How does a small protein grip a surface that is partly greasy and partly charged? The target here was a calponin-homology domain-containing protein from the sponge Amphimedon queenslandica. Its site set aromatic and aliphatic side chains, which favor burial, beside an arginine and a lysine, which need water or polar partners.

Target sequence: MDGPDNLLETQAGRSALRVTTTAYTKWINAHFKAAGEEELTDLFNDLRDGSKLMTLIEILTGTKLVREKGKTRNHHMINITTVIDFLQSKEKIDLVGITSSGIADGNQTLTLGLIWKLILRYQVLIIT

The starting binder had 64 residues: MDYEKMTVEELKKESEKLLKELLKKTSPKRQKYYRKMYEQYLNSDDKEDWQAQAVIYEQFLKAQ

Structure prediction before any mutation:
């Protein structure tokens, strides 16, 4: 049955997802390597706690973000919300549909969507 | 196009094609960035490096 909502389950769609995931991981890791940070090995799981996402934002923007010290899912969601609020309010990036819970759960579509927004925003502004 | 089914040599050729198209449609400032990206991978024989280049260039072209 070839309904509209099956496009992401095709072999071509799954292949594009894997290639995109690898590409975005390499993009983040180029920044982490240049900053002396430990590189990601599992994009969707490594960003769930919000701490590495905060590190990325600090590298890209030169700002400092305040982290929650606890390790519960609620602490992870507060960290991610801090990032989203900063990106929307200070960096004026449209993140409609990207939720803190989605990132904390390792949702692939939401995580990749967030990273693409960063790629678009910071490649234009960071030229070196 | 299924980049996972392409050889490294096919991916290099596709990446060069996409880069040339991207360079024609962008400012000199952005051209410098895209060339620097390409140069970082120029000597790589890693298939995943060339898949990543192709998909990123394709997505930038779509965003133009």
């Amino acid at each position: 049955m070839d309904g509209p909502d099956n496009l992401l389950e095709t072999q071509a769609g799954r292949s594009a997802l894997r290639v995109t995931t690898t590409a975005y991981t390499k993009w983040i890791n180029a920044h982490f390597k240049a900053a002396g940070e430990e590189e990601l090995t599992d994009l969707f799981n490594d960003l769930r706690d919000g701490s590495k996402l905060m590190t990325l934002i600090e590298i890209l923007t030169g700002t400092k973000l305040v982290r929650e010290k606890g390790k519960t899912r609620n602490h992870h969601m507060i960290n991610i919300t801090t990032v989203i609020d900063f990106l929307q309010s200070k960096e004026k990036i449209d993140l409609v549909g990207i939720t803190s819970s989605g990132i904390a759960d390792g949702n692939q579509t939401l995580t990749l969507g967030l990273i693409w927004k960063l790629i678009l925003r910071y490649q234009v502004l960071i030229i070196t | 196009m299924d980049y996972e089914k392409m050889t490294v040599e096919e991916l290099k050729k596709e990446s060069e094609k996409l880069l040339k198209e991207l360079l024609k449609k962008t400012s000199p400032k952005r051209q410098k960035y895209y060339r620097k990206m390409y140069e970082q991978y120029l000597n790589s024989d890693d298939k995943e490096d060339w898949q990543a280049q192709a998909v990123i260039y394709e997505q930038f072209l779509k965003a133009q």

Every structure and outcome here was computed, with a prediction rather than an assay judging each mutant. Substitutions were always in the binder, and each mutant was compared with the parent sequence, the best design up to that point.

## Mutant 1

Lys24→Glu in the binder's first helix came with Ala63→Glu in its third. Lys24 had no lasting contact, while Ala63 grazed the target's Trp116 and Leu120.

The mutant was predicted to bind more tightly and became the parent sequence. Glu24 made no steady contact either, but Glu63 lay against both target residues and hydrogen-bonded to Trp116. Its longer reach may have helped, though the substitutions were not tested separately.

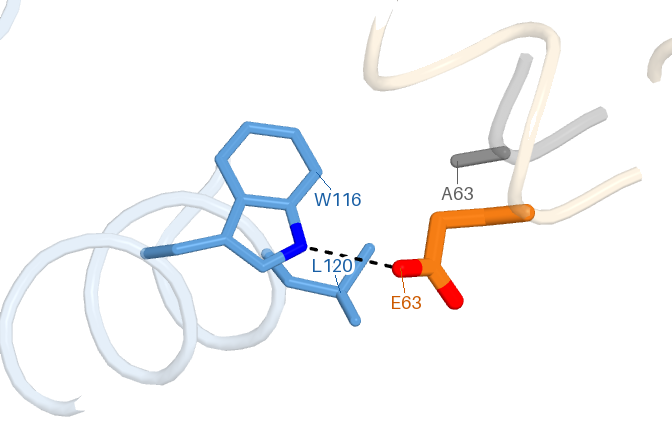
Ala63→Glu beside Trp116 and Leu120, with the old side chain gray, the new one orange and target residues blue. In every panel, a dashed line is a polar contact in that particular model; some don't hold up in repeat predictions, and the text doesn't count them.

## Mutant 2

Gln51→Phe and Glu63→Asp both altered helix 3. Gln51 had brushed the target's Val19, and Glu63 had bonded to its Trp116.

The modelled interaction got much weaker. Phe51 settled against the target's Val19 and Thr22, but the shorter Asp63 only skimmed Leu120, and the binder's opening loop lost hydrogen bonds to the target's Ser15. Perhaps the new ring disturbed that neighboring loop.

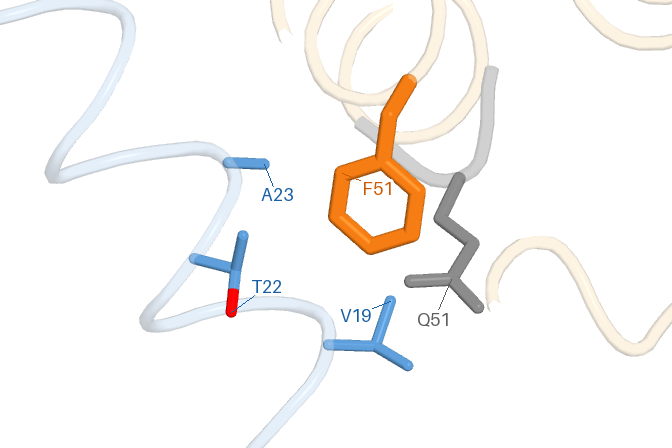
Gln51→Phe with the target's Val19, Thr22 and Ala23.

## Mutant 3

Helix 3 received Asp49→Pro, Ala52→Leu, Val55→Leu and Glu63→Pro. The old residues had met the target's Lys26 (through a salt bridge), Ala23, Val19 and Trp116, respectively.

Predicted binding fell sharply, and the model could not place the binder reliably. With no contacts to read, one can only suspect that proline strained the helix or that the leucines crowded a close fit.

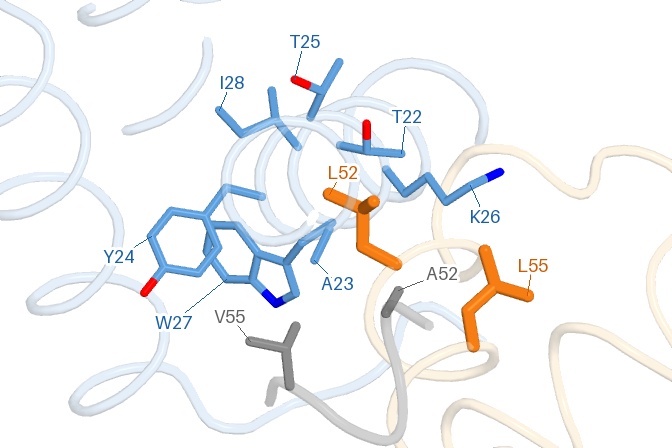
Val55→Leu and Ala52→Leu laid onto the parent's pose, with target residues Thr22 through Ile28.

## Mutant 4

This mutant combined Lys5→Asn, Glu48→Gln, Ile56→Phe and Gln59→Phe. Lys5 had no steady partner. In helix 3, Glu48 had touched the target's Thr22, Ile56 its Ala23, and Gln59 its Trp116 and Tyr24, hydrogen-bonding to the latter.

It was predicted to bind more weakly. Both new rings reached the target's Tyr24, but the binder shifted, and the hydrogen bonds from positions 59 and 63 disappeared. The added bulk may have been too much to accommodate.

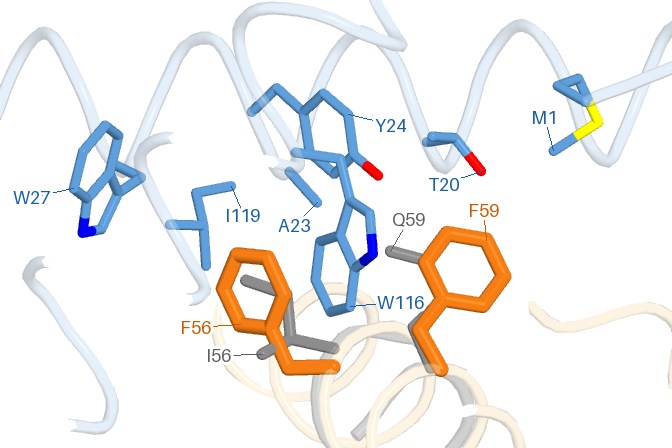
Gln59→Phe and Ile56→Phe among target residues including Tyr24, Trp116 and Ile119.

## Mutant 5

Glu4→Tyr was paired with Gln59→Leu. From the opening loop, Glu4 had formed a salt bridge with the target's Arg18 and a hydrogen bond with its Ser15, while Gln59 had bonded to its Tyr24.

The result was a much weaker modelled interaction. Tyr4 still touched the target's Ser15 and Val19, and Leu59 met Trp116, Ile119 and Leu120, but those polar bonds were gone. Packing apparently could not replace them.

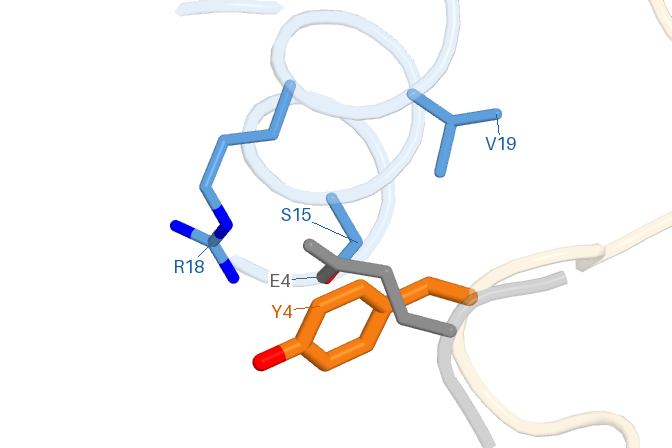
Glu4→Tyr with the target's Ser15, Arg18 and Val19.

## Mutant 6

Glu4→Ala joined Tyr33→His, Tyr34→Leu and Gln40→Gly in helix 2. Glu4 had paired with the target's Arg18, Tyr33 had leaned on its Gln123, and Tyr34 had hydrogen-bonded there. Gln40 had brushed the target's Leu125 and Ile126.

This mutant was predicted to bind far more weakly. Ala4 hardly reached the target, His33 moved to the target's Val124, and Leu34 and Gly40 held nothing. Both edges of the interface probably suffered.

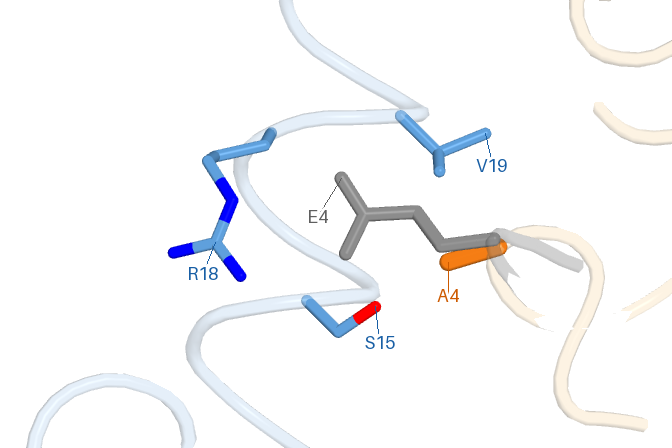
Glu4→Ala with the target's Ser15, Arg18 and Val19.

## Mutant 7

Asp2→Ser and Glu4→Arg changed only the opening loop. Both old acids had hydrogen-bonded to the target's Ser15, and Glu4 had also paired with its Arg18.

The modelled interaction weakened greatly. Ser2 found no steady partner, and Arg4 put a positive charge near the target's Arg18, plausibly turning attraction into repulsion.

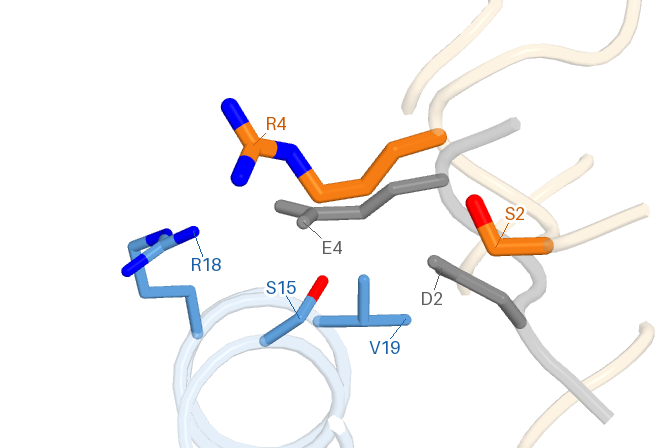
Glu4→Arg and Asp2→Ser with the target's Ser15, Arg18 and Val19.

## Mutant 8

Helix 2 took Lys36→Glu and Met37→Ile. Lys36 had just reached the target's Ile127, and Met37 had no regular contact.

Weaker binding was predicted. Glu36 lost that light touch, while Ile37 gained packing against the target's Leu125. These contacts did not explain the decline.

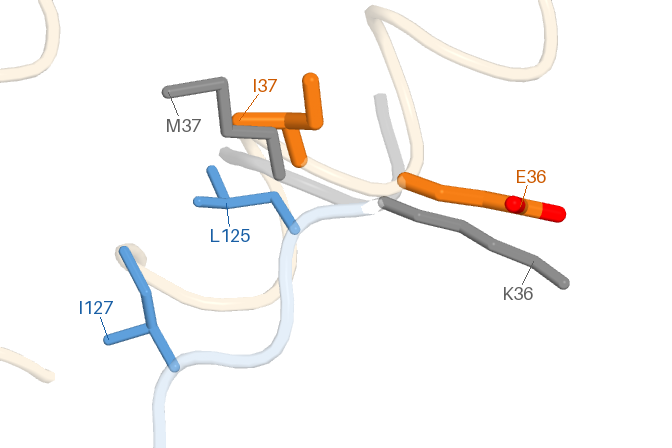
Met37→Ile and Lys36→Glu with the target's Leu125 and Ile127.

## Mutant 9

Tyr33→Phe removed a hydroxyl from helix 2, and Phe60→Tyr added one to helix 3. Both old rings had rested on the target's Gln123, and Phe60 also on Trp116 and Leu120.

The modelled interaction got weaker. Tyr60 kept the same partners, while Phe33 only grazed the target's Gln123 and Leu125. Looser packing at 33, or a hydroxyl in greasy surroundings at 60, could have been responsible.

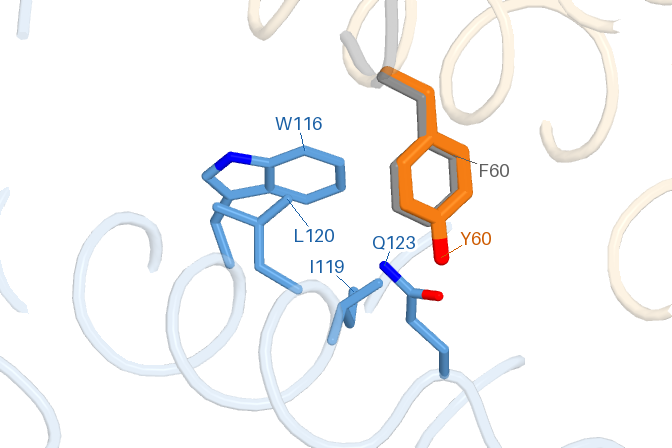
Phe60→Tyr with the target's Trp116, Ile119, Leu120 and Gln123.

## Mutant 10

Glu4→Lys came with Phe60→Leu. Glu4 had paired with the target's Arg18, and Phe60 had spanned its Trp116, Leu120 and Gln123.

Here the prediction was for far weaker binding. Lys4 brought like charge close to the target's Arg18, and the smaller Leu60 retained only Trp116. Repulsion and lost packing may both have contributed.

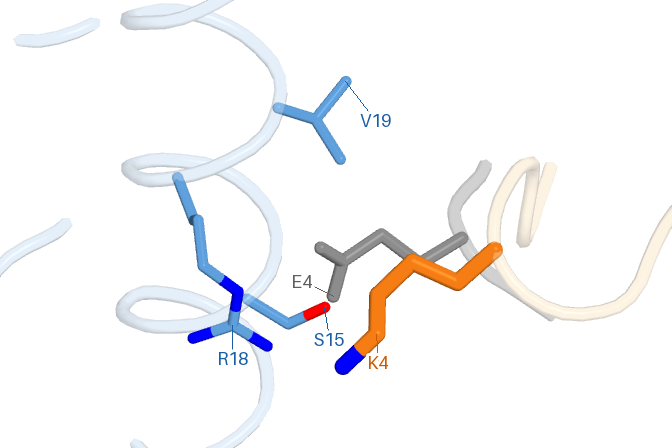
Glu4→Lys with the target's Ser15, Arg18 and Val19.

## Mutant 11

Asp45→Glu changed a loop residue with no steady contact, and Ile56→Leu changed one that had rested on the target's Ala23.

The modelled interaction got stronger, and both substitutions entered the parent sequence. Glu45 stayed out of contact, while Leu56 packed against the target's Tyr24. Leucine branches farther from the backbone than isoleucine and favors helices, so it may have fitted better, although its effect was not isolated.

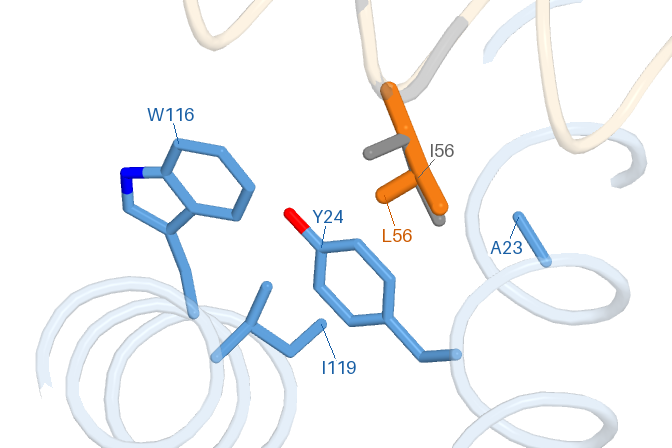
Ile56→Leu with the target's Ala23, Tyr24, Trp116 and Ile119.

## Mutant 12

Asp2→Ser and Glu63→Met replaced acids that had hydrogen-bonded to the target's Ser15 and Trp116, respectively.

Predicted binding was about the same, so the parent sequence stayed. Ser2 barely reached its old partner, while Met63 lay against the target's Trp116, Leu120 and Ile126. Either the new packing offset the lost bonds, or those bonds mattered little.

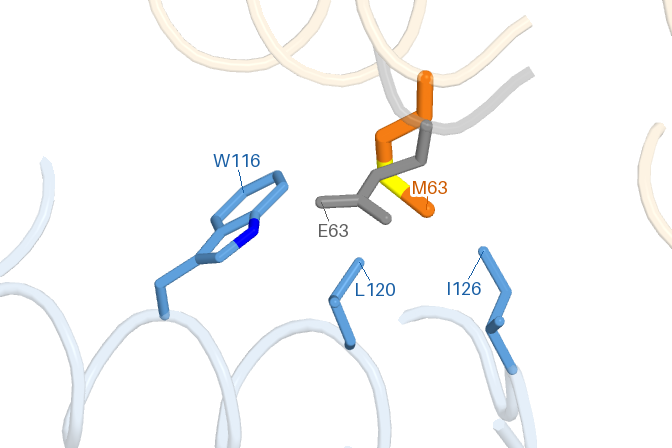
Glu63→Met with the target's Trp116, Leu120 and Ile126.

## Mutant 13

Ala52→Ser, Leu56→Phe, Phe60→Tyr and Glu63→Ala ran along helix 3. Ala52 had touched the target's Ala23, Leu56 its Tyr24, Phe60 its patch from Trp116 to Gln123, and Glu63 its Trp116 and Leu120.

The mutant was predicted to bind much more weakly. Ser52 stayed in place and Phe56 gained partners, but Tyr60 traded the target's Ile119 and Gln123 for Val124, and Ala63 lost touch. Extra bulk and hydroxyls may have spoiled the hydrophobic fit.

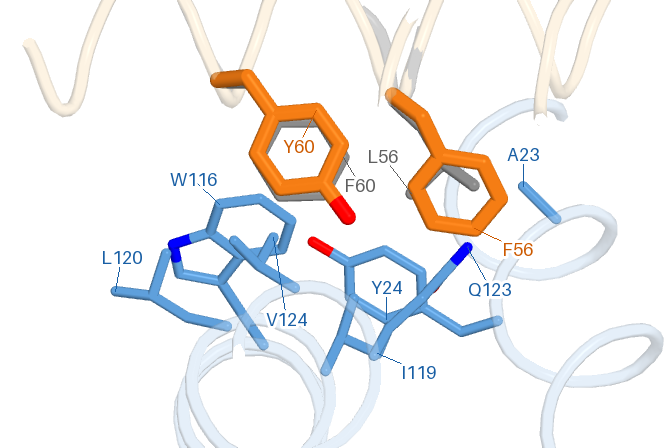
Phe60→Tyr and Leu56→Phe among target residues including Tyr24, Trp116, Ile119 and Val124.

## Mutant 14

Asp2→Glu, Tyr3→Arg and Glu4→Arg rewrote the opening loop, alongside Glu63→Asp. The old loop had held the target's Ser15, Arg18 and Val19, and Glu63 had bonded to its Trp116.

A large loss of predicted affinity followed. The binder shifted, Glu2 and Arg3 made no lasting contacts, and Asp63 kept only glancing ones. Arg4 again sat near the target's Arg18, suggesting that repulsion helped dislodge the loop.

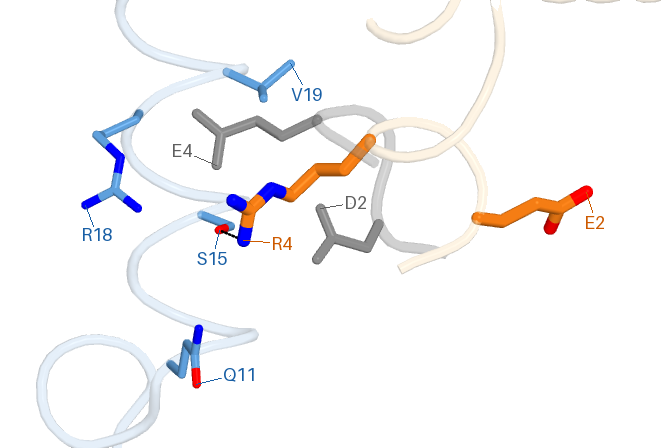
Glu4→Arg and Asp2→Glu with the target's Gln11, Ser15, Arg18 and Val19.

## Mutant 15

The substitutions were Lys5→Ala, Lys32→Ala, Gln40→Leu and Glu63→Ala. Neither lysine had a steady partner, Gln40 had rested on the target's Ile127, and Glu63 had bonded to its Trp116.

Tighter binding was predicted, making this the parent sequence. Leu40 gave the target's Ile127 a greasier neighbor. The binder's Arg30 reached the target's Gln123, and its Tyr33 gained packing on Leu125 and a hydrogen bond to Trp27. Better seating of helix 2 was a plausible cause. Ala63 only brushed the target, so the glutamate's bond appeared dispensable.

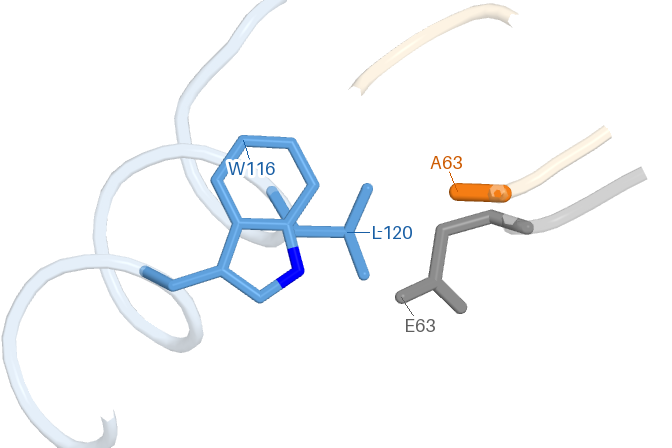
Glu63→Ala with the target's Trp116 and Leu120.

## Mutant 16

The binder received Ser15→Ala, Arg30→Lys, Lys62→Asn and Ala63→Ser. Its Ser15 and Lys62 had no steady contacts, Arg30 had touched the target's Gln123, and Ala63 had grazed Trp116 and Leu120.

The modelled interaction was essentially unchanged, and the parent sequence was kept. Lys30 and Ser63 preserved the old contacts, though the binder's Tyr33 slipped off the target's Ile127. These positions seemed tolerant of mild changes.

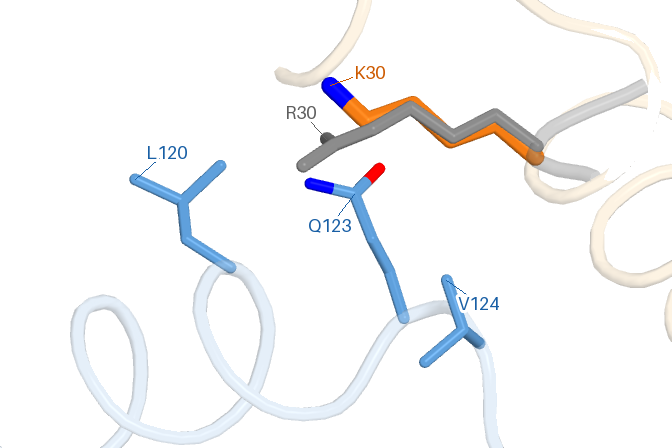
Arg30→Lys with the target's Leu120, Gln123 and Val124.

## What the predictions favored

The best design was mutant 15, which had a confidently modelled interface and was predicted to bind far more tightly than the start. It differed by Lys5→Ala, Lys24→Glu, Lys32→Ala, Gln40→Leu, Asp45→Glu and Ile56→Leu, with position 63 back at alanine.

Final sequence: MDYEAMTVEELKKESEKLLKELLEKTSPKRQAYYRKMYELYLNSEDKEDWQAQAVLYEQFLKAQ

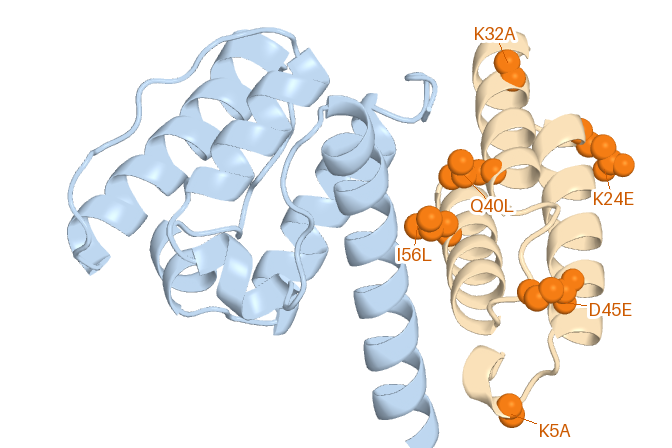
The final complex, with the target pale blue, the binder pale orange and side chains that differ from the start as orange spheres.

The predictions favored an acid at binder position 4, facing the target's Arg18 and Ser15. Every mutant that replaced Glu4 fared far worse, although each carried other changes. The binder's Asp46 and Asp49 likewise answered the target's Lys26.

In the center, they favored a closely fitted helix 3: small Ala52 against the target's Ala23, Val55 on Val19, Leu56 beside Tyr24, Gln59 hydrogen-bonding to Tyr24, and Phe60 over Trp116, Ile119 and Leu120. On helix 2, Tyr33, Tyr34 and Leu40 suited the target's loop from Gln123 to Ile127. Position 63 tolerated several side chains.

Since substitutions always came in groups, the cautions apply to patterns. The predictions disfavored mutants with positive charge near the target's Arg18, prolines in helix 3, phenylalanine at 51, 56 or 59, or a replacement for Phe60.